The binder covered a face made mostly of β-strands on its target, phosphate-selective porin O and P from Prevotella sp. tf2-5, where charged and polar side chains lay among hydrophobic patches.

Target sequence, possibly one domain of the protein: MIRNSVIGELHYQPAAHWNLFVKGAVEKASLRKVEAFRNYRTSYTYQAAVQWFPDLTQDARLSLAYVGKSVKYKDGCGLEDYNNNRIELSLIYRIKVY

Starting binder, a 124-residue nanobody: QVQLVESGGGLVQAGDSLTLSCAASGRTYSINSIGWFRQHPGKEREFVASIFLKYGETYYADSVKGRFTISRDDVKNMVYLQMNSLKPEDTAVYYCAADLSPFYTREDLLYHYWGQGTQVTVSS

Predicted starting complex, target first:
């Protein structure tokens, strides 16, 4: 399988306790040696998040993210398009014991 | 540019252990995290585990928690996936991938660089 993709992102920190980011990608996939399956799948993925840091060490953060995916198939390849979307809430903290 | 090469795949029995390695080269200072993904036949890639290289934070898919451990060697620019208590369901091509962003994601399409993959086959 051959995959060609472009990824882009934006990051903005409006204050010491806050990060905002958006990241997205487009991928086109092909099967090797099968011309009918050249670029048979196009995938779009996007993630946007707001992160809050309780203190300035940034050892802990609360993150709220949207994640979206959209997959489109070439007509006649026998596969159906689909989408999914989700919201992720996470608490992330560093433990510096190794 | 970043290059990733996986190694350590093979054929093992259920219950065995196996260690995968991911060697990074090129502009490795730009990598914020290394993730392992796997692809079962006929399925999309799924997230397995990741490690953030600055502080060593690790994340695991629920299906591998307690059995797999991700680790790193910063001097050698290596990331390892220790796979214990292997099951036939773990049979897949395993890929390492590099994310240049400082933000956590399980989305394979949001990783910037990919290795070629290494086959792991677990027989009953």
């Amino acid at each position: 399988m051959i995959r060609n993709s472009v990824i882009g992102e934006l990051h903005y920190q409006p204050a010491a306790h806050w990060n905002l980011f958006v990241k997205g990608a487009v991928e086109k996939a092909s099967l090797r040696k099968v011309e009918a399956f050249r670029n048979y799948r196009t995938s779009y993925t996007y993630q946007a998040a707001v992160q809050w840091f309780p203190d300035l060490t940034q050892d802990a953060r609360l993150s709220l993210a949207y994640v979206g995916k959209s997959v489109k198939y070439k007509d006649g390849c026998g596969l159906e398009d689909y989408n999914n979307n989700r919201i992720e809430l996470s608490l992330i903290y560093r433990i510096k014991v190794y | 540019q970043v290059q990733l090469v996986e190694s350590g795949g093979g054929l093992v029995q259920a219950g065995d252990s196996l260690t995968l390695s991911c060697a990074a080269s090129g502009r490795t200072y730009s990598i914020n995290s290394i993730g392992w993904f796997r692809q079962h036949p006929g399925k999309e890639r799924e997230f397995v585990a990741s490690i953030f290289l600055k502080y060593g934070e690790t994340y695991y898919a629920d299906s591998v928690k307690g059995r797999f451990t991700i680790s790193r060697d910063d001097v050698k620019n290596m990331v390892y996936l220790q796979m214990n208590s292997l099951k036939p369901e773990d049979t897949a091509v395993y890929y390492c991938a590099a994310d240049l962003s400082p933000f956590y994601t399980r989305e394979d399409l949001l990783y910037h660089y990919w290795g070629q993959g290494t086959q792991v086959t677990v027989s009953s």

Numbering ran sequentially along each chain, with no antibody scheme. All structures and binding effects here were model predictions, and experiments might show something different.

The binder's CDR3 loop lay across the strands, reaching target F21, K23, T45 and Q47. Its CDR2 loop sat by target I92 and R94, while framework residues E44 and R45 formed salt bridges with target K69 and E27. Each round made one or more swaps in the baseline, the best binder so far, and was compared with it.

Round 1 tried Y59→S/L110→I. In CDR2, Y59 had only grazed target I92. In CDR3, L110 had rested against target K23, G24 and T45, with a backbone hydrogen bond to K23. The variant was far less likely to bind, by the model, and was dropped. It had no reliable placement on the target, and the effects of the two swaps could not be separated.

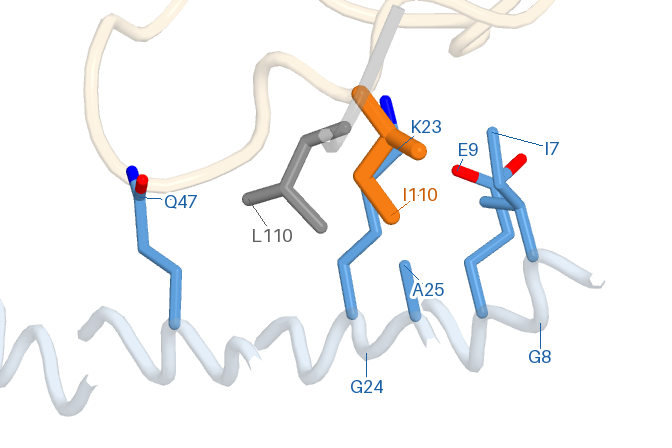
L110→I beside target K23, G24, A25 and Q47, with the old side chain gray, the new one orange and the target's residues blue. Only one of the repeated predictions is pictured each time, with dashes for its possible hydrogen bonds; the text follows the consensus of the predictions, so the two can differ.

Round 2 combined F103→D/E107→D/L110→I, all in CDR3. F103 had lain against target H11, F21 and Q51, E107 had touched target T45 and V67 and paired with R86, and L110 had sat by target K23. Predicted affinity fell sharply, and no dependable complex emerged. A charge on a partly hydrophobic patch and a shorter reach toward target R86 were both plausible costs, but neither was tested alone.

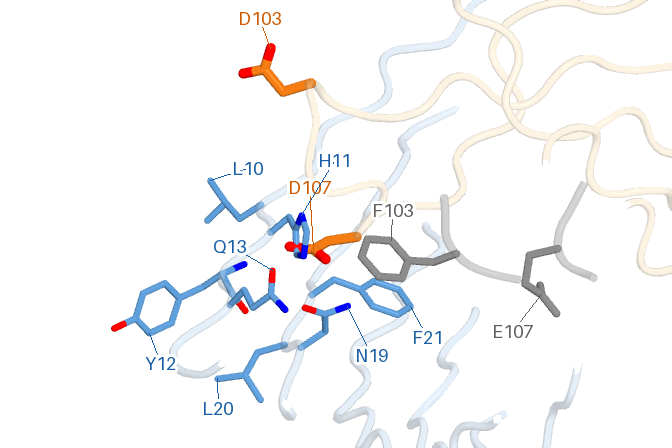
E107→D and F103→D, with target H11, N19 and F21 among the residues drawn.

In round 3 the swaps were Y55→H/D99→T. The CDR2 tyrosine had leaned on target R94, and the CDR3 aspartate had formed a salt bridge with target K23. This binder was predicted to bind far worse, with its position left uncertain. Threonine may have been a poor partner for the lysine, although the histidine could also have been responsible.

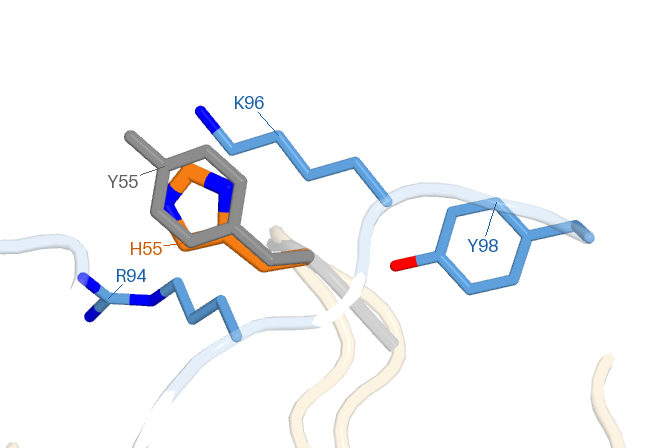
Y55→H near target R94, K96 and Y98.

Round 4 made L110→I alone, replacing the leucine that lay on target K23, G24 and T45. The modelled interface deteriorated severely, leaving no trustworthy pose. Isoleucine has the same size as leucine but branches next to the backbone, so shape probably mattered here. This swap alone could have accounted for rounds 1 and 2, which therefore said little about their other swaps.

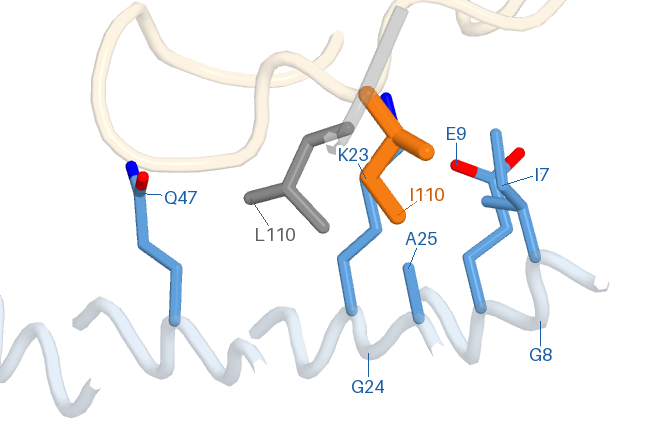
L110→I among target I7, K23, G24, A25 and Q47.

Round 5 introduced L109→A/H112→N in CDR3, where L109 had pressed on target E27 and T45, and H112 on target I7. Predicted affinity rose, and the variant became the baseline. A109 kept the contact with target T45, N112 just brushed target I7 and K23, and binder E44 gained a salt bridge with target R41. Smaller side chains may have let the loop and framework settle more comfortably, though the credit belonged to the pair.

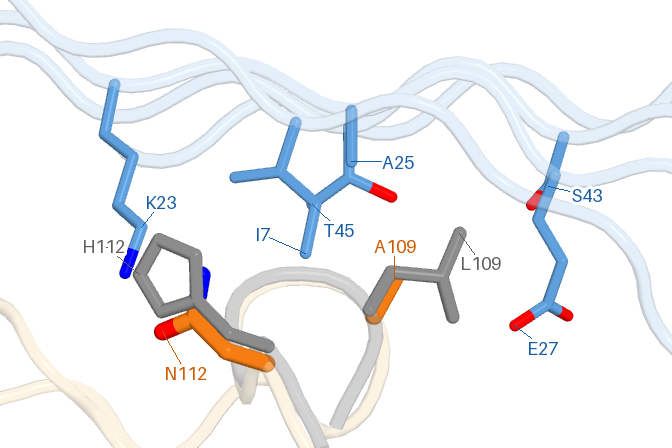
L109→A and H112→N facing target I7, K23, E27 and T45.

Round 6 tested P102→D, at a CDR3 proline that had made only glancing contact with target E9 and R61. Predicted affinity was essentially unchanged, so the baseline kept its proline. The aspartate formed a salt bridge with target R94. Its benefit may have been offset by the cost of taking charges out of water or of losing proline's rigidity.

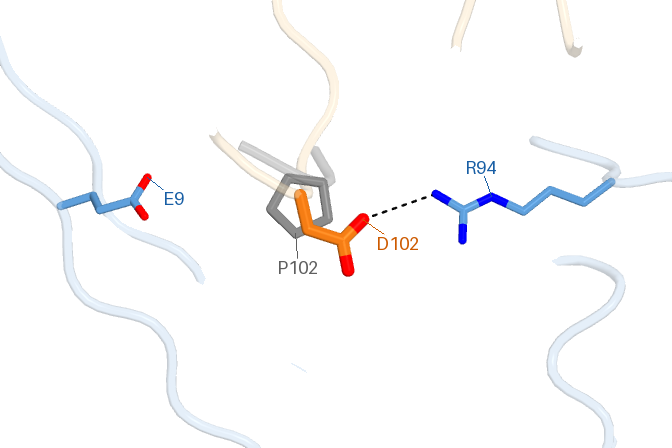
P102→D with target E9 and R94.

Round 7 brought E57→W/Y59→F/L110→F. In CDR2, E57 had touched target I92 and formed a salt bridge with R94, while Y59 had skimmed target I92. L110 had lain on target K23, G24, T45 and Q47. The variant was predicted to bind worse and was set aside. W57 spread over target R61, I92, Y93 and R94, F59 changed little, and F110 reached target A25 and Y46 as well. However, the backbone hydrogen bond from position 110 to target K23 disappeared, as did the salt bridges from binder positions 57 and 99. The extra bulk seemed to have come at the expense of polar contacts.

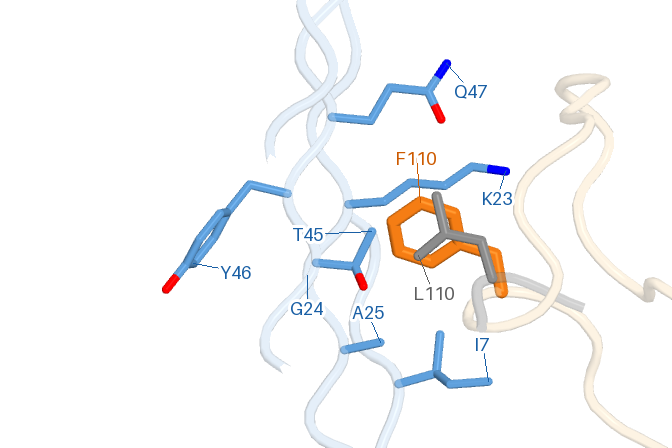
L110→F against target K23, A25, T45, Y46 and Q47.

The swaps in round 8 were Y55→L/Y59→W/Y111→L. Y55 had rested on target R94, whereas Y59 and the CDR3 residue Y111 had scarcely met target I92 and I7, respectively. By the model, binding became much less likely, and no convincing pose was found. The contacts did not reveal which swap was responsible.

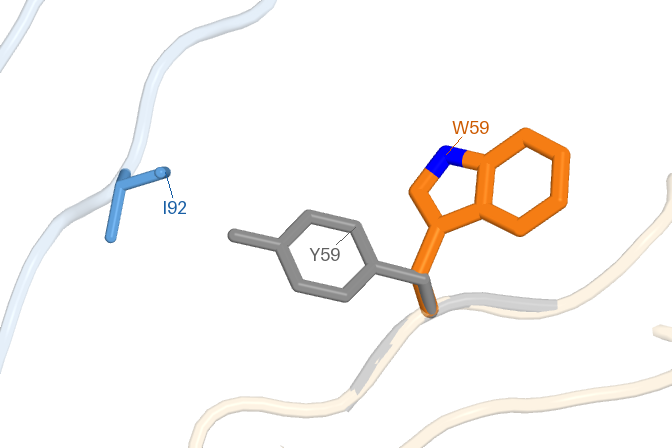
Y59→W next to target I92.

Round 9 applied E57→R/D99→A to the acids that had paired with target R94 and K23, respectively. Predicted affinity fell steeply, and the binder could not be placed with confidence. Arginine would have brought a positive charge toward another, while alanine offered the lysine no polar partner. Either could have contributed.

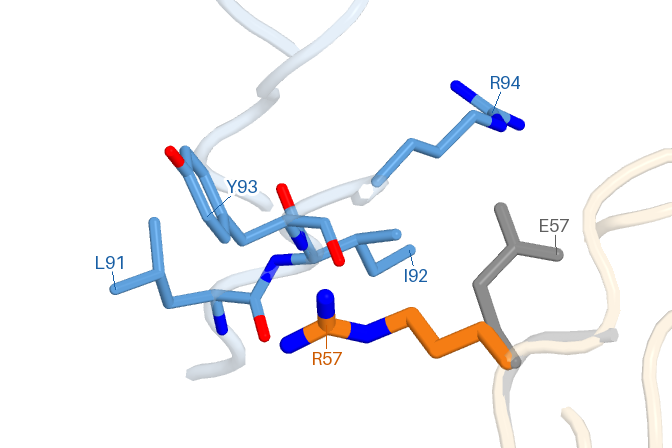
E57→R near target L91, I92, Y93 and R94.

Round 10 paired F103→M/L110→T. F103 had covered target H11, F21 and Q51, and L110 had spanned target K23, G24, T45 and Q47. The modelled interface deteriorated greatly. M103 touched only target F21 and A49, and T110 kept its backbone hydrogen bond but lost target G24 and Q47. Binder S101 and E57 also lost polar contacts. Thinner packing at both sites was a likely cause, and threonine shared the early branching of isoleucine, which had already fared poorly at 110.

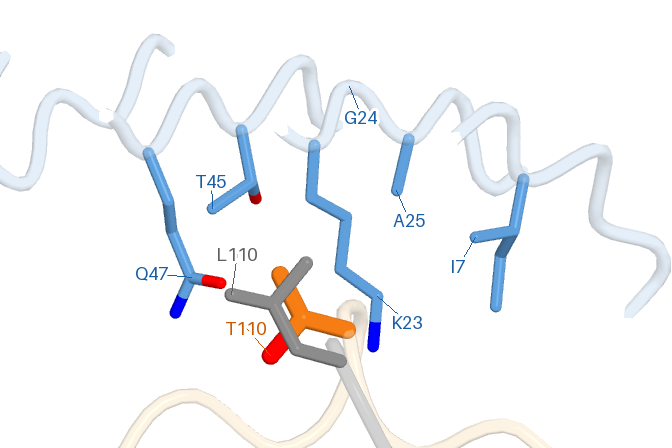
L110→T with target K23, G24, T45 and Q47.

Round 11 made the swaps Y59→M/S101→F/F103→V. Y59 had lightly touched target I92, S101 in CDR3 had hydrogen-bonded to target E9 and lain against K23, and F103 had sat on target H11, F21 and Q51. The result was predicted to bind much worse and had no credible pose. A large ring in place of a small polar residue may have crowded the loop, or valine may have been too short for its patch.

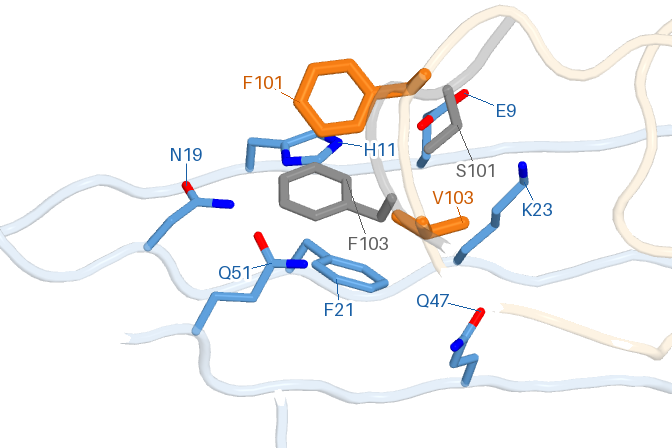
F103→V and S101→F near target E9, H11, F21, K23 and Q51.

Round 12 changed only L110→M, at the leucine seated on target K23, G24, T45 and Q47. The variant was less likely to bind, by the model. Methionine kept those contacts and the backbone hydrogen bond and added target Y46, while binder E57 switched its salt bridge from target R94 to R61. These contacts gave no clear explanation, though leucine's particular shape again seemed to fit best.

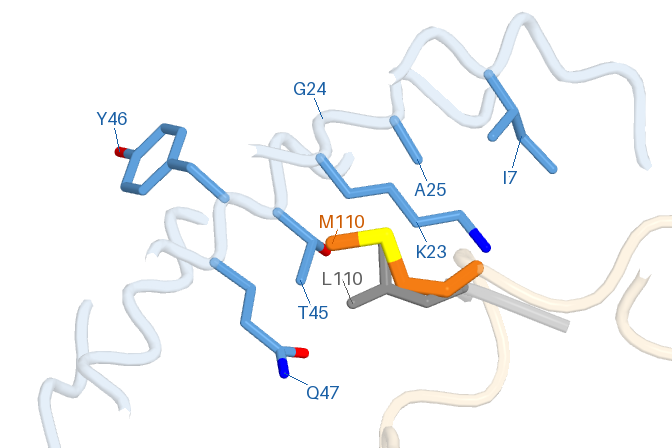
L110→M beside target K23, T45, Y46 and Q47.

Round 13 tried Y55→S/D99→S, replacing the ring on target R94 and the acid paired with target K23. Predicted affinity fell a long way. S55 still touched target R94, but S99 hardly reached K23. Binder F103 gained target A49 and S63, while S101 lost its hold on target E9 and K23, and E57 lost its salt bridge. Weaker engagement of the lysine was a plausible cause, though it was not isolated.

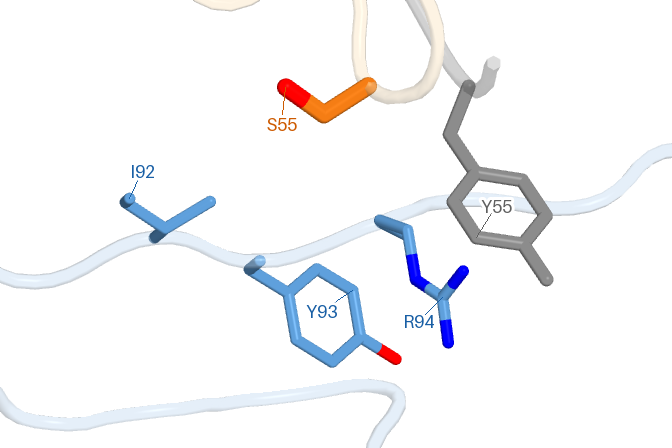
Y55→S by target I92, Y93 and R94.

Round 14 combined D99→Y/T105→H/N112→D in CDR3. D99 had paired with target K23, T105 had hydrogen-bonded to target Q47, and N112 had grazed target I7 and K23. The model made binding far less likely and gave no reliable pose. Rings at 99 and 105 may have been too large for those polar sites, and an acid at 112 did not rescue the combination.

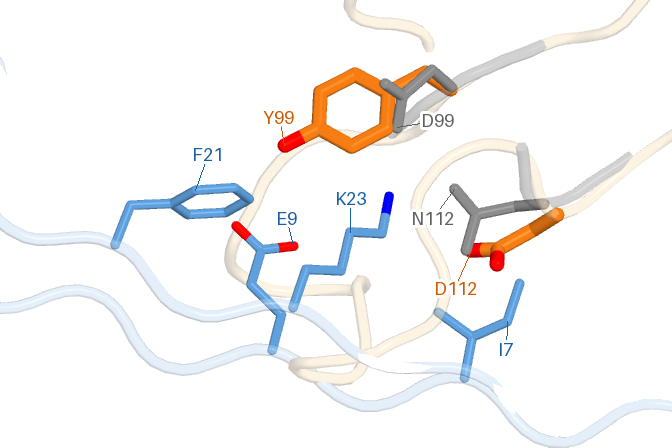
D99→Y and N112→D around target I7, E9, F21 and K23.

Round 15 tested F103→I, at the ring lying on target H11, F21 and Q51. The modelled interface improved, and this variant became the baseline. I103 left target H11 and nestled against F21, Q47, A49 and Q51. In CDR2, F52 and Y55 gained packing on target I92, and Y59 on target S90. These gains came despite the loss of binder E57's salt bridge and Y104's backbone hydrogen bond to target Q47. A compact hydrophobic side chain apparently let both loops seat better. Methionine and valine had appeared here only alongside other swaps, so their own effects remained unknown.

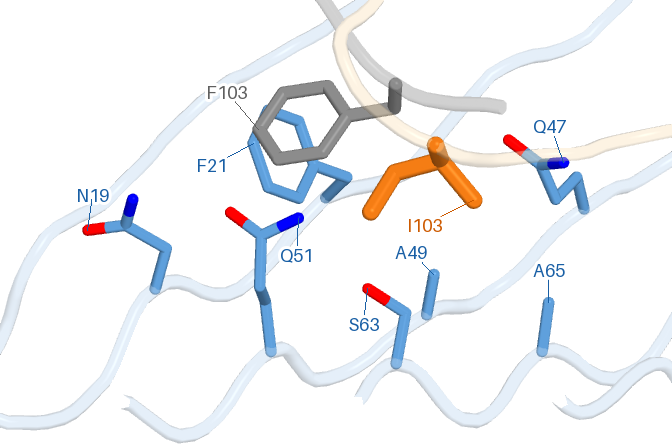
F103→I among target F21, Q47, A49 and Q51.

Round 16 made Y104→W, where the CDR3 tyrosine had rested on target E88 and S90. Predicted affinity held about level, and the baseline stayed as it was. Tryptophan covered the same residues, while binder R106 came up against the like-charged target R86. The site seemed to accept either ring.

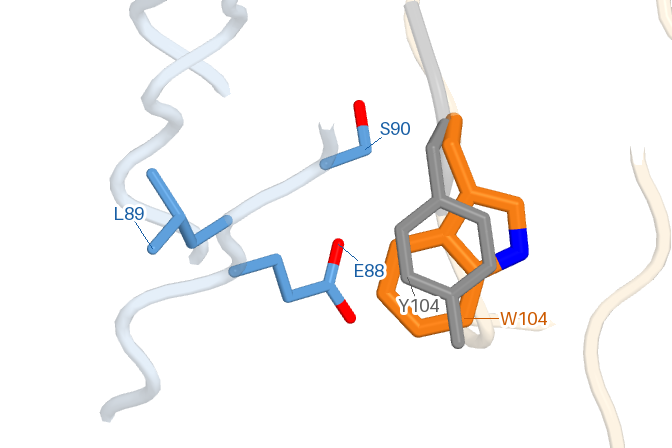
Y104→W over target E88, L89 and S90.

Round 17 restored starting residues with I103→F/A109→L. I103 had touched target F21, Q47, A49 and Q51, and A109 had lain just within reach of target I7, A25 and T45. The variant was predicted to bind far worse. F103 exchanged target Q47 for S63, and L109 pressed on target E27, S43 and T45. Binder E44 lost its salt bridge with target R41, and Y59 and P102 lost packing. That bridge had arrived with alanine and left with leucine, suggesting that bulk at 109 held the framework away, in addition to the cost of giving up I103.

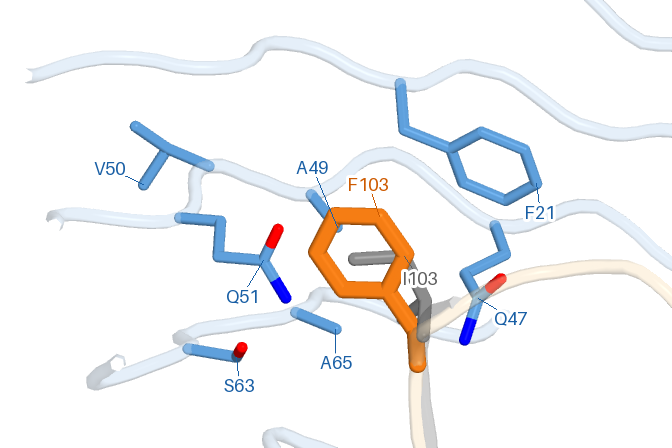
I103→F with target F21, Q47, A49, Q51 and S63.

Round 18 introduced Y55→E/D99→N/Y104→W. Y55 had lain on target I92 and R94 and hydrogen-bonded to the backbone of target Q58. D99 had paired with target K23, and Y104 had covered target E88 and S90. Predicted affinity rose, and all three swaps were kept. E55 formed a salt bridge with target R61 while packing on I92, Y93 and R94. N99 hydrogen-bonded to target K23, and W104 kept the tyrosine's partners. Binder Y59 also gained packing on target I92, and P102 a backbone hydrogen bond to target R61, although R106 again neared target R86. Because W104 alone had been neutral, the gain probably involved E55, N99 or both. Glutamate suited the neighbouring arginines, and asparagine suggested that position 99 needed a polar group of the right reach more than a charge.

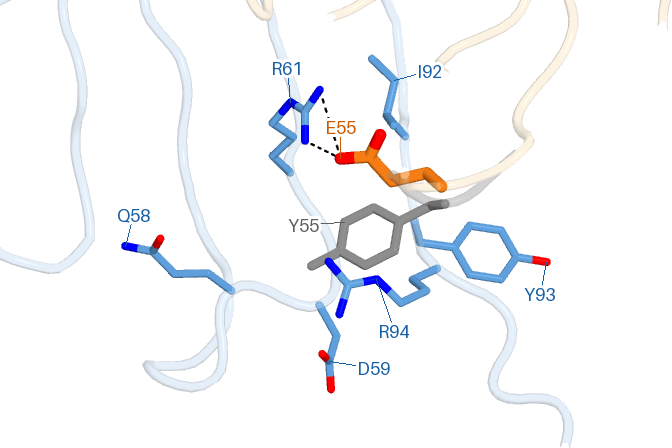
Y55→E near target Q58, R61, I92, Y93 and R94.

The round 18 design was the best overall, carrying Y55→E/D99→N/F103→I/Y104→W/L109→A/H112→N. It was predicted to bind far better than the starting nanobody, with a confidently modelled interface.

Final sequence: QVQLVESGGGLVQAGDSLTLSCAASGRTYSINSIGWFRQHPGKEREFVASIFLKEGETYYADSVKGRFTISRDDVKNMVYLQMNSLKPEDTAVYYCAANLSPIWTREDALYNYWGQGTQVTVSS

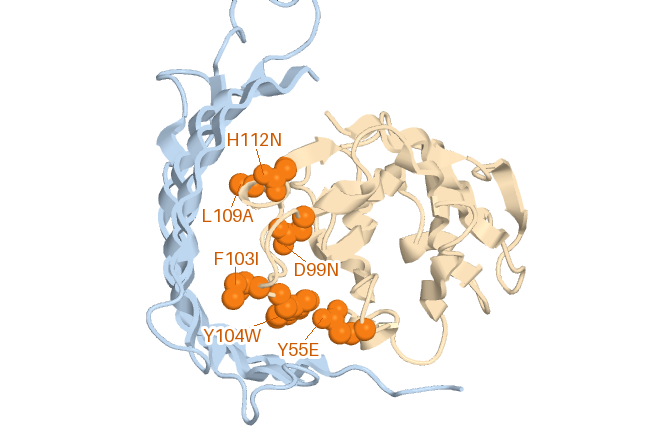
The whole final complex, with the target pale blue, the binder pale orange and the side chains that differ from the start shown as orange spheres.

The predictions favored an interface carried mainly by CDR3, with the firmest evidence for isoleucine at 103, on target F21 and A49, and leucine at 110, by target K23 and T45. They also favored aspartate or asparagine at 99 for target K23, an aromatic ring at 104 over target E88 and S90, and alanine at 109 together with asparagine at 112. In CDR2, the preferred design had glutamate at 55 facing target R61, with F52 and Y59 on target I92. Binder E107 and D108 met the target's basic patch at K69 and R86, and framework E44 and R45 paired with target R41 and E27, though none of these was tested alone.

The clearest thing to avoid was replacing binder L110, even with a close relative. Bulk at 109, a ring at 101, arginine at 57, and alanine, serine, threonine or tyrosine at 99 also accompanied weaker predicted binding, but only in combinations. Added contacts and salt bridges did not by themselves raise predicted affinity, which appeared to depend more on how well the loops fitted the strands.